Side-chain edits in an antibody Fv modelled against a bacterial nucleotidyltransferase

An arginine on one of the target's helices lies where the two antibody chains meet, within reach of both. Around it are other charged helical residues and, to one side, a patch of nonpolar side chains. The target is a bacterial nucleotidyltransferase, possibly a single domain of it, and the binder is an antibody Fv. All structures and binding outcomes here are computed, and none has been tested by experiment.

Target sequence: MATSLDRDKEAVLRALRPYLEGTGTRLFLFGSFARGEGRQASDLDLALLSPVPLKDLMPLLREALEEAPVVRRVDLVDLAEAEPAFRERVLREGVLWAEF

Starting Fv: VH: EVKLQESGAELVKPGASVKLSCKASGYDFTYYFMDWVKQRPGQGLEWIGNIFAFFNETNYNEKFKNKATLTVDTSSSTAYMQLSSLTSDDSAVYYCARISIRMSDFPPNEDHFWGQGTSVTVSS VL: DIVMTQSQKFMSTSVGDRVSITCKASQNIDNYLSWYQQKPGKSPKPLIYWISKRFTGVPDRFTGSRSGTDFTLTISNVQSEDLADYFCEQHEQFRLTFGAGTKLELK

Here is the predicted structure of the unmutated complex.
Amino acid sequence: MATSLDRDKEAVLRALRPYLEGTGTRLFLFGSFARGEGRQASDLDLALLSPVPLKDLMPLLREALEEAPVVRRVDLVDLAEAEPAFRERVLREGVLWAEF
Amino acid sequence: EVKLQESGAELVKPGASVKLSCKASGYDFTYYFMDWVKQRPGQGLEWIGNIFAFFNETNYNEKFKNKATLTVDTSSSTAYMQLSSLTSDDSAVYYCARISIRMSDFPPNEDHFWGQGTSVTVSS
Amino acid sequence: DIVMTQSQKFMSTSVGDRVSITCKASQNIDNYLSWYQQKPGKSPKPLIYWISKRFTGVPDRFTGSRSGTDFTLTISNVQSEDLADYFCEQHEQFRLTFGAGTKLELK
């Protein structure tokens, strides 16, 4: 049975794929849902690890997610720009959602 | 399947250097930290540092900053740790590990793998 | 650095007993606490992550709990295969640190 998180995952992937397909980018879930502490009202915390620079693309990706049929507020982080300690935490605890 | 295969046991003299290897297979190791951990006989585990090949990023425990050097060869999916200026205190088992604790709100996703360990004996 | 203290180096037990192994963190580590089991000549085997979550394949007789910065691994109905060293580990900070370990021995 699909959960609302499953439906949000599908919506996120559909929204991001046109921009990220073929780039080798990986999408991770982190935060409360990745730790098994997520609630219905929790934000959806997402991170990207990409071999290509995403700096100019990030505003477009965030806009696409705002327009997607995602129930939860989505937070999107580019790991290449993140602080090393935060990057390490995401990479140790994050759940891989997709490889583009 | 994910596997970390470490190099064989080393018997070395004080003052020498040794380079230990850890070959990763079954996954793209450039997307994960590789941690190195020391364990002296009858003692606990001590974190040496890690390396993230994707960004060529190394992080060291301050105790080991002048002892260990972490590198990778991405073409062979192999991580390396060189230990320099060896003393008897460096006699230990050294592990490489992928310490990744990932959990999903749907199927559990647990990614935790250790190499078999490399014994280093420094003999005067 | 965050110091993880396991004050008991050894604990003696019998098969079927209930034992509790403790670990104290020198500061708040949120829920970033793991437990490992290690047998002689073997690499560490993960048991518990995030204080109380069991890794796949770990029997339900292993449970983890917290009171403030005091963490406890409890083994109910101890089996002979549970005789090993047990370590706590924190990953709240960039630098990982481990407890010195507690060896569980058969009486």
């Amino acid at each position: 049975m699909a959960t609302s998180l499953d439906r949000d995952k599908e919506a996120v992937l559909r929204a991001l794929r046109p921009y990220l397909e073929g780039t080798g980018t990986r999408l991770f879930l982190f935060g409360s849902f990745a730790r098994g502490e997520g609630r219905q009202a929790s934000d959806l915390d997402l991170a990207l690890l990409s071999p290509v620079p995403l700096k100019d693309l990030m505003p477009l990706l965030r806009e696409a997610l705002e327009e997607a049929p995602v129930v939860r507020r989505v937070d999107l982080v580019d790991l290449a720009e993140a602080e090393p300690a935060f990057r390490e935490r995401v990479l140790r605890e994050g759940v891989l959602w997709a490889e583009f | 399947e994910v596997k970390l295969q470490e190099s064989g046991a080393e018997l070395v003299k004080p003052g020498a250097s040794v380079k230990l290897s850890c070959k990763a297979s079954g996954y793209d190791f450039t997307y994960y930290f590789m941690d190195w951990v020391k364990q002296r006989p009858g003692q606990g585990l001590e974190w040496i540092g890690n390396i993230f090949a994707f960004f060529n990023e190394t992080n060291y425990n301050e105790k080991f900053k002048n002892k260990a050097t972490l590198t990778v060869d991405t073409s062979s999916s192999t991580a390396y740790m060189q230990l320099s200026s060896l003393t008897s205190d460096d006699s230990a088992v050294y592990y490489c590990a992928r310490i990744s604790i990932r959990m999903s709100d749907f199927p559990p996703n647990e990614d935790h793998f250790w190499g078999q360990g490399t014994s280093v004996t420094v003999s005067s | 650095d965050i110091v993880m203290t396991q004050s008991q180096k050894f604990m003696s037990t019998s098969v079927g007993d209930r034992v509790s192994i403790t670990c104290k963190a020198s500061q708040n580590i949120d829920n970033y606490l793991s437990w490992y089991q290690q047998k002689p000549g073997k690499s560490p085997k993960p048991l518990i992550y995030w204080i109380s979550k069991r890794f796949t394949g770990v029997p339900d007789r292993f449970t983890g709990s917290r009171s403030g910065t005091d963490f406890t691994l409890t083994i109910s109905n101890v089996q002979s295969e549970d005789l090993a060293d047990y370590f706590c580990e924190q990953h709240e900070q960039f630098r990982l640190t481990f407890g010195a370990g507690t060896k569980l021995e058969l009486k």

Heavy- and light-chain residues carry the prefixes H: and L:, and unprefixed residues belong to the target. Numbering is sequential along each chain and follows no antibody scheme. The arginine above is R92, which starts out in a salt bridge with H:D35. Each mutant is built on and compared with the baseline, the best design up to that point.

Against the target, the H:E57L, L:N31D mutant is predicted to perform far worse than the baseline. Originally, H:E57 in CDR-H2 forms a salt bridge with R87, and L:N31 in CDR-L1 hydrogen-bonds to E37. The mutant has no reliable bound pose. Leucine cannot pair with arginine, and aspartate may repel E37, but the two effects cannot be separated. Neither edit is kept.

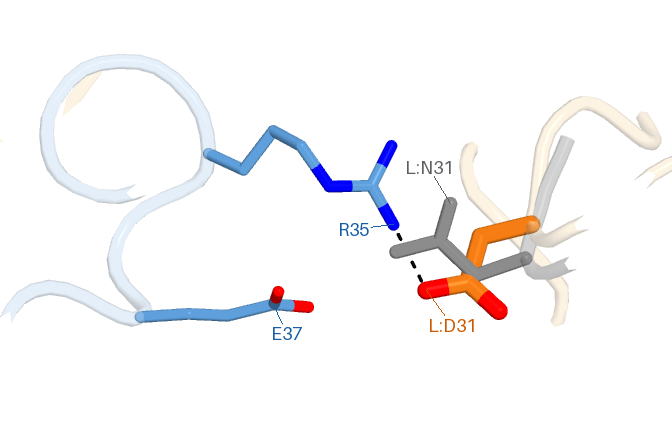
L:N31D near R35 and E37, with the old side chain gray, the new one orange and target residues blue. Each close-up shows one of several predicted models, with close polar atoms joined by dashes; a bond that most other predictions lack is treated as absent in the text.

H:Y31I yields a binder expected to grip the target far more firmly. The CDR-H1 tyrosine lies against R26 and L49 and hydrogen-bonds to the G24 backbone. Isoleucine gives up that bond and rests on F28 and L49, while H:F54 gains contact with R26. A compact, nonpolar side chain probably suits these hydrophobic strand residues better. The mutant becomes the baseline.

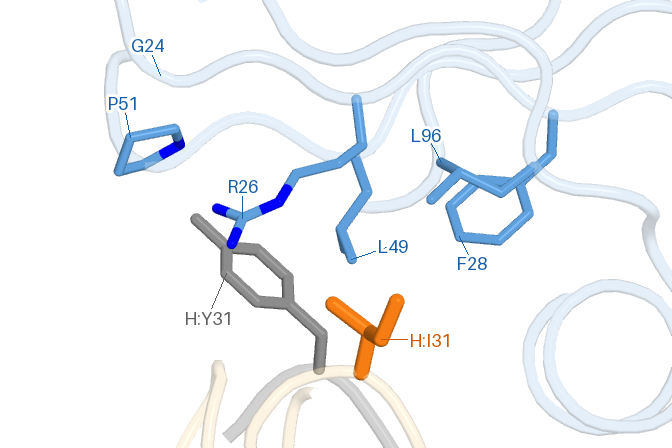
H:Y31I with G24, R26, F28, L49 and L96.

Predicted binding after H:I31R is greatly reduced. The isoleucine's contacts with F28 and L49 are given up, and no dependable pose emerges for the mutant. A long, positive side chain is probably a poor match for a nonpolar patch bordered by R26. Isoleucine stays.

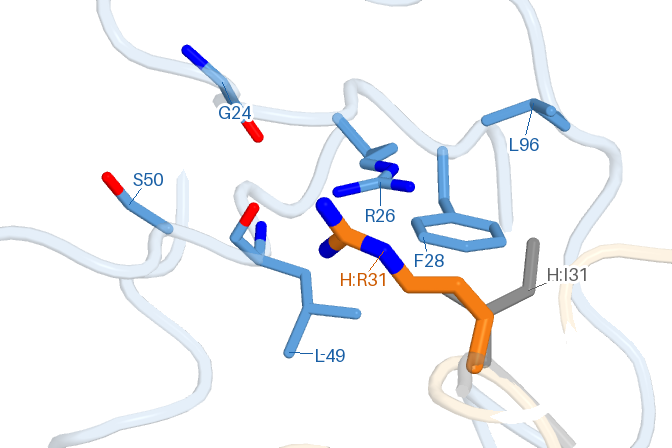
H:I31R laid onto the earlier design's pose, with R26, F28, L49 and L96.

The H:D28S form performs worse than the baseline in the model. This CDR-H1 aspartate forms a salt bridge with R26, although it also lies near the like-charged E99. Serine only grazes R26, and H:I31 replaces H:F54 against that arginine. The salt bridge appears to be worth more than relief from E99, and aspartate is retained.

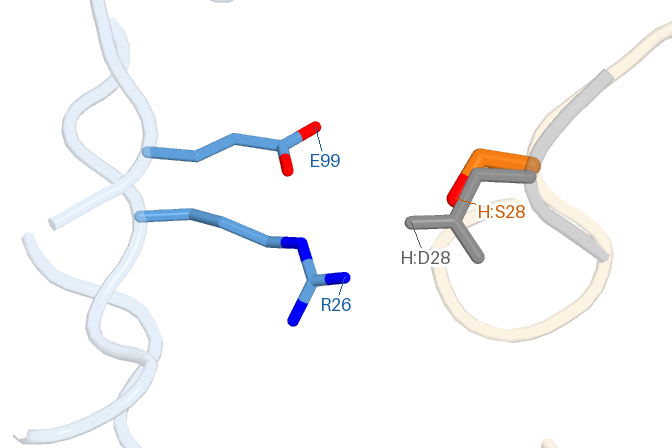
H:D28S with R26 and E99.

H:F55L together with L:F94L gives a binder predicted to hold the target about as firmly as the baseline. In CDR-H2, H:F55 spans L49, A80 and R87, whereas leucine reaches only L49. In CDR-L3, either residue at L:94 rests on E88. L:L96 gains contact with R92, and H:D35 comes near the like-charged E88. The smaller hydrophobes seem tolerated as a pair, but are not adopted.

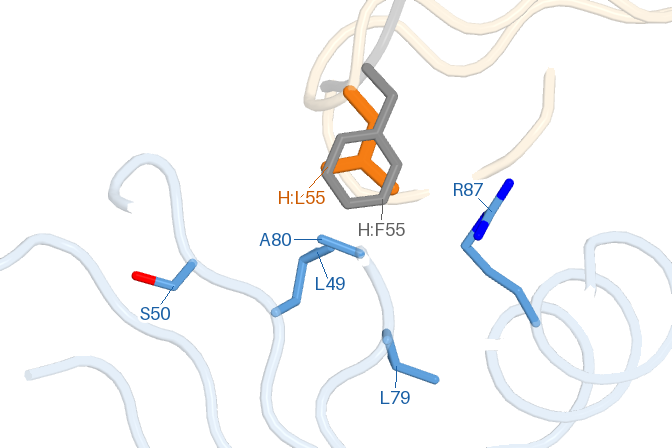
H:F55L with L49, A80 and R87.

Computed binding after L:Y32R is essentially unchanged. The CDR-L1 tyrosine lies against R89 and E93. Arginine keeps the R89 contact and forms a salt bridge with E93, but brings its charge close to R35 and R89. H:I31 also loses contact with F28. Gains and losses may cancel, and the baseline stands.

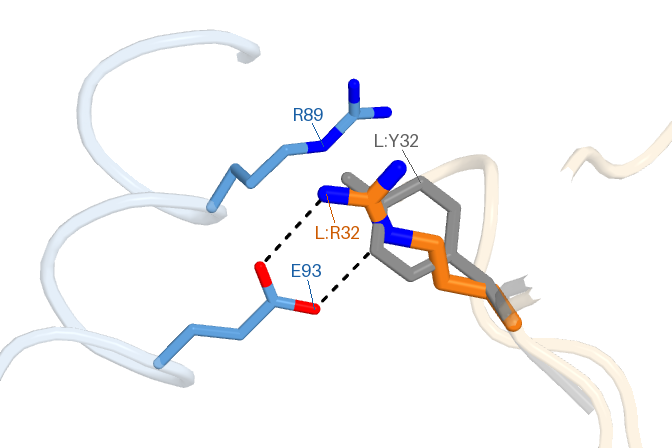
L:Y32R with R89 and E93.

The H:F33L form is predicted to perform better than the baseline. Both phenylalanine and leucine at this CDR-H1 position contact E88, L91 and R92. Elsewhere, H:I31 takes over from H:F54 against R26, H:F55 reaches L79, and L:N31 hydrogen-bonds to E37. The local contacts do not explain the gain, though a smaller hydrophobe may let the neighbouring loops settle. The edit is carried forward.

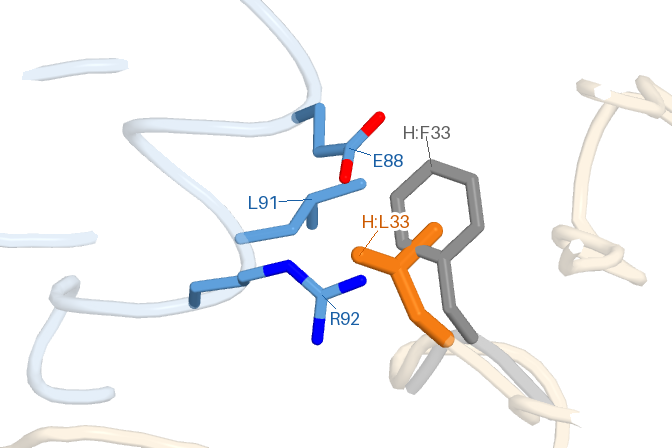
H:F33L with E88, L91 and R92.

L:L96T yields a binder expected to grip much less firmly. The CDR-L3 leucine lies against R92, while threonine makes no lasting contact and the pose shifts. H:L33 loses L91 and R92, and the H:D35 salt bridge with R92 breaks, although H:S100 gains hydrogen bonds to E88 and R92. The leucine probably helps hold R92 in place between the chains, and it is retained.

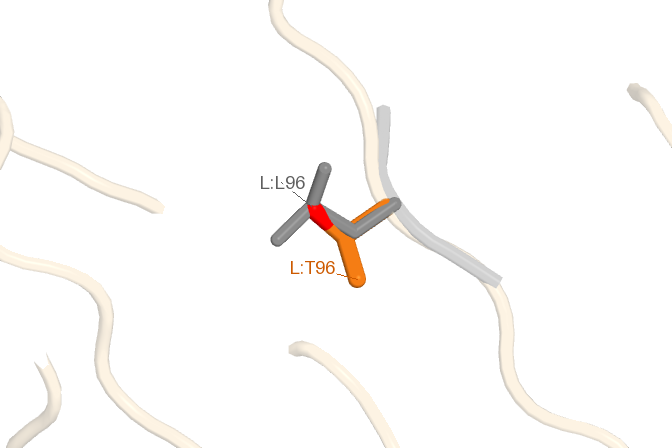
L:L96T with the old binder laid onto the new pose, where no target residue is close enough to be drawn.

Predicted binding after H:F54L is reduced. The CDR-H2 phenylalanine covers L49, S50 and P51, and leucine misses S50. The contacts of H:F55 with L79 and L:Y32 with R35 also disappear, while L:W50 and L:H91 gain hydrogen bonds to E93. A broad ring may fit this stretch of strand and loop better. The edit is dropped.

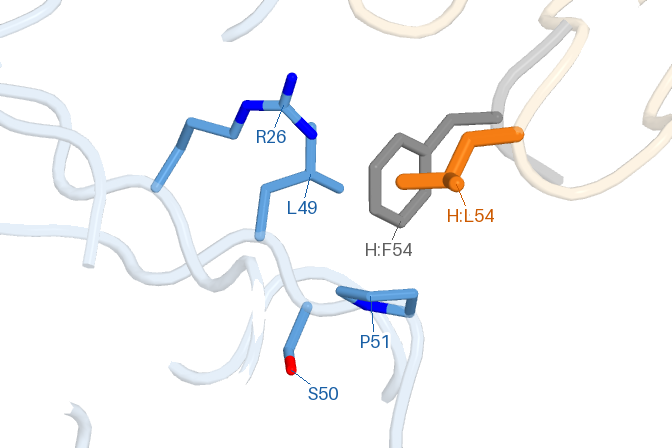
H:F54L with L49, S50 and P51.

The H:D28W, L:F94E mutant performs far worse than the baseline in the model. Tryptophan forfeits the R26 salt bridge and only brushes E99. L:F94 rests on A85 and E88; glutamate keeps the A85 contact and hydrogen-bonds to its backbone, but puts a negative charge beside E88. Losing the salt bridge is a plausible cause, given H:D28S, though neither edit is tested alone. Both are discarded.

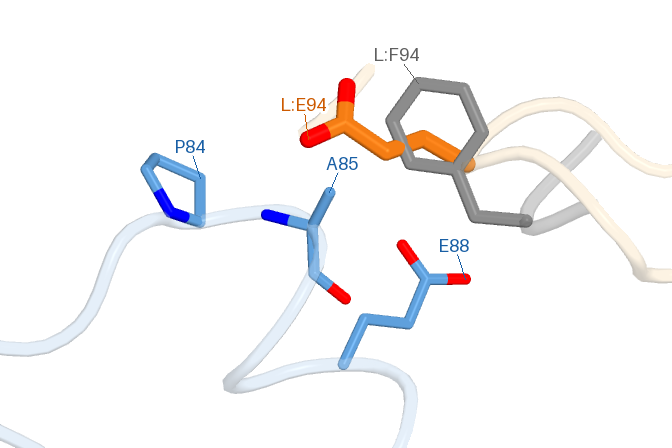
L:F94E with P84, A85 and E88.

H:L33T produces a binder with a much weaker predicted grip. Leucine sits against E88, L91 and R92, all of which threonine scarcely reaches, and L:L96 loses its contact with R92 as well. Taken with H:F33L, this suggests that the position needs nonpolar bulk, with leucine sufficient and threonine too short or too polar. Leucine stays.

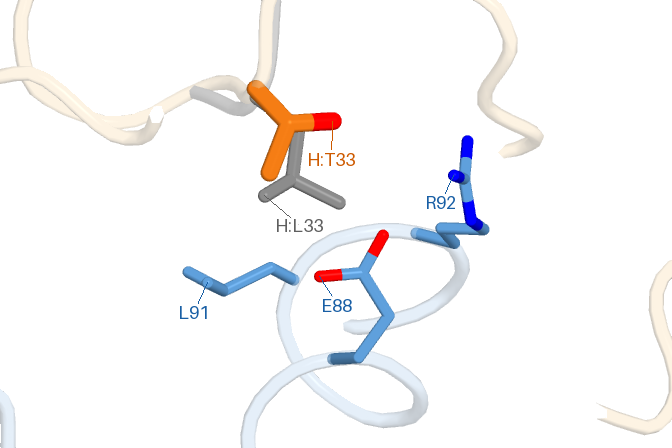
H:L33T with E88, L91 and R92.

Computed binding after H:R102Y is about the same. Arginine and tyrosine at this CDR-H3 position both lie along E93, G94 and V95. H:I31 gains contact with L96, and L:Y32 loses R35. The arginine's charge seems dispensable, but the ring offers no advantage and the baseline is unchanged.

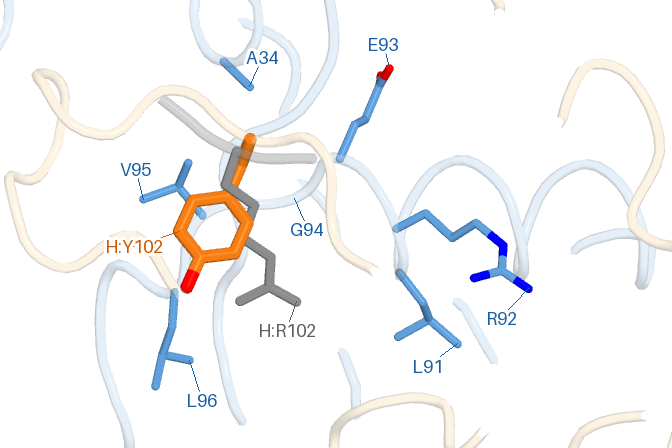
H:R102Y with E93, G94 and V95.

The H:R102G form is predicted to outperform the baseline. Glycine abandons the arginine's packing along E93, G94 and V95 and only skims A34, R92 and E93. However, H:S100 gains a hydrogen bond to the R92 backbone, H:I101 contacts R92, and H:I31 reaches L96. Since the two large residues perform alike, less bulk or a more flexible backbone may let the loop seat better. This mutant becomes the baseline.

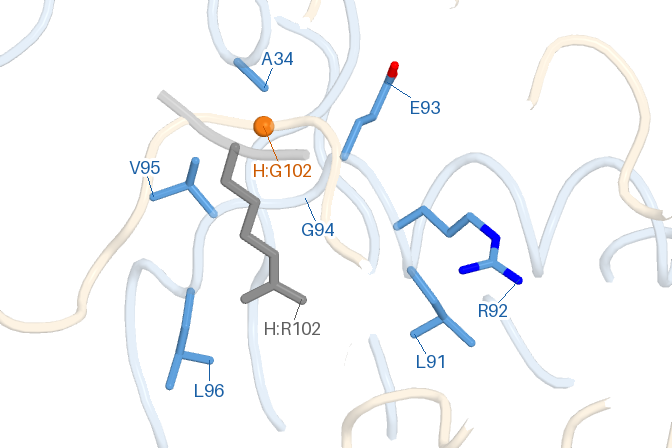
H:R102G with A34, R92, E93, G94 and V95.

H:F52L yields a binder expected to grip less firmly. The CDR-H2 phenylalanine bridges L49 and L91, whereas leucine touches only L91. The ring's reach is probably needed to cover both the strand and the helix at this point, and it is kept.

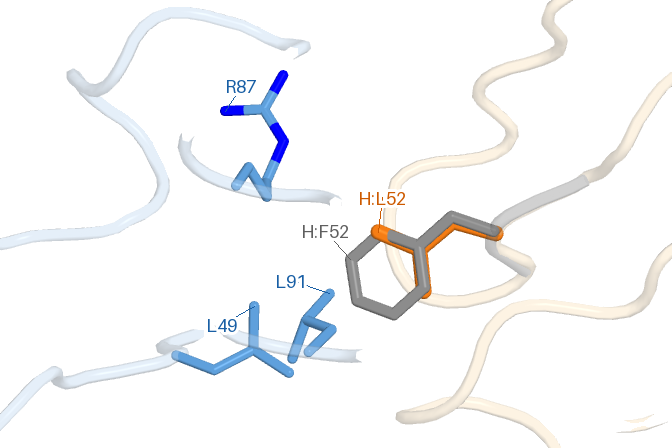
H:F52L with L49, R87 and L91.

Predicted binding after H:F54Y is reduced. Tyrosine retains the phenylalanine's contacts with L49 and S50 but loses P51, while L:F94 picks up P84. The added hydroxyl may displace the ring. Leucine and tyrosine each cover only part of this surface, which may be why phenylalanine does better than both. It remains in place.

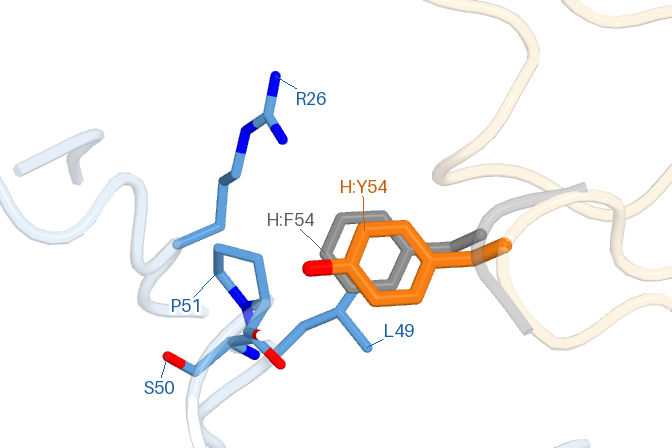
H:F54Y with L49, S50 and P51.

The L:Y32R, L:F94D mutant is predicted to perform better than the baseline. Like tyrosine, arginine contacts R89, and it again adds a salt bridge with E93 despite the positive charges nearby. Aspartate gives up the ring's contacts with A85 and E88 and sits near the latter's like charge. H:N59 gains a hydrogen bond to E88, and L:H91 contacts R92 and hydrogen-bonds to E93, while H:S100 and H:I101 lose their recently gained R92 contacts. The new hydrogen bonds may account for the improvement. L:Y32R alone was neutral, but on an earlier baseline, so neither edit can be credited separately. Both are carried forward.

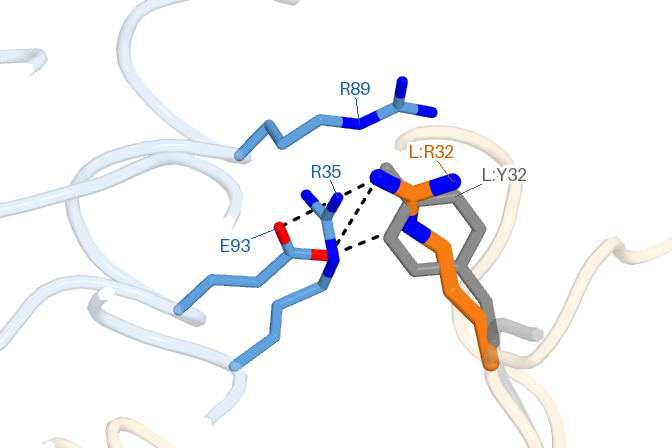
L:Y32R with R35, R89 and E93.

H:I99M gives a binder expected to hold the target about as firmly. The backbone of this CDR-H3 isoleucine hydrogen-bonds to R92, whereas methionine hardly meets it, and the backbone bond between H:M103 and A34 is lost too. The contacts do not explain why these losses cost so little. The edit is not adopted.

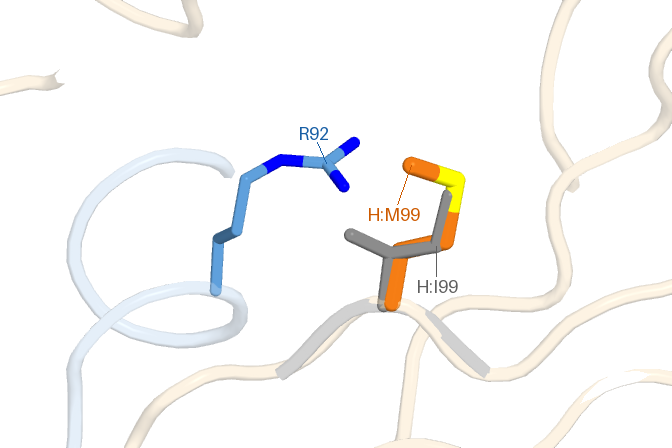
H:I99M with R92.

Computed binding after H:F55E is sharply reduced. Phenylalanine covers L49, A80 and R87, while glutamate just brushes L49 and makes no salt bridge with R87. L:E92 also loses its backbone hydrogen bond to R89. Leucine was tolerated here in a double mutant, so the site probably needs nonpolar character more than a ring as such. Phenylalanine is retained.

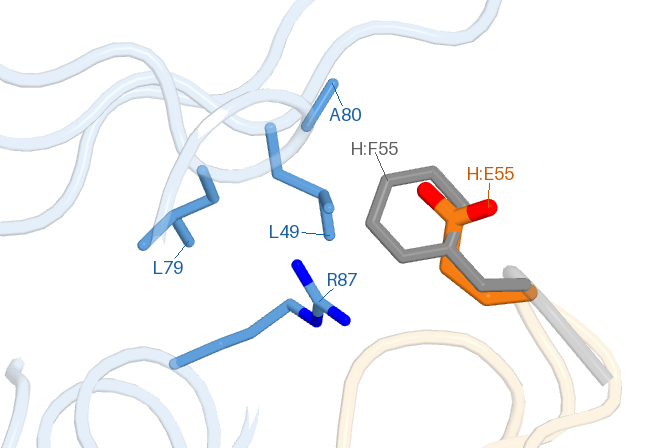
H:F55E with L49, L79, A80 and R87.

The best design overall carries H:Y31I, H:F33L, H:R102G, L:Y32R and L:F94D. Its interface is modelled with confidence, and it is predicted to bind far better than the starting Fv.

Final Fv: VH: EVKLQESGAELVKPGASVKLSCKASGYDFTIYLMDWVKQRPGQGLEWIGNIFAFFNETNYNEKFKNKATLTVDTSSSTAYMQLSSLTSDDSAVYYCARISIGMSDFPPNEDHFWGQGTSVTVSS VL: DIVMTQSQKFMSTSVGDRVSITCKASQNIDNRLSWYQQKPGKSPKPLIYWISKRFTGVPDRFTGSRSGTDFTLTISNVQSEDLADYFCEQHEQDRLTFGAGTKLELK

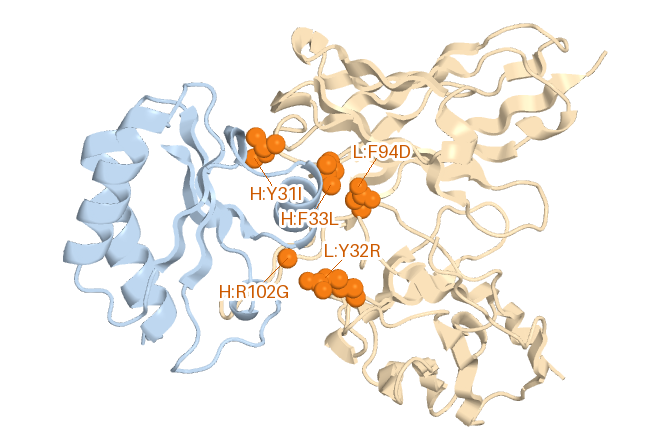
The whole final complex, with the target pale blue, the binder pale orange and side chains that differ from the start shown as orange spheres.

The predictions favor a binder that covers the nonpolar surface around L49 and encloses R92. For the former, they favor isoleucine at H:31 against F28 and L49, phenylalanine at H:52 and H:54, and a hydrophobe at H:55. Around R92, they favor leucines at H:33 and L:96, alongside the H:D35 salt bridge and backbone hydrogen bonds from CDR-H3. Glycine does better than a large side chain at H:102.

At the charged margins, the predictions favor aspartate at H:28 opposite R26. The final model also pairs H:E57 with R87, L:N31 with E37 and L:E92 with R89, though none of these is tested in isolation. Arginine at L:32 and aspartate at L:94 are supported only as a pair. The changes to avoid are a charge at H:31 or H:55, a short polar residue at H:33 or L:96, a smaller side chain at H:52 or H:54, a hydroxyl on the H:54 ring, and loss of the salt bridge to R26.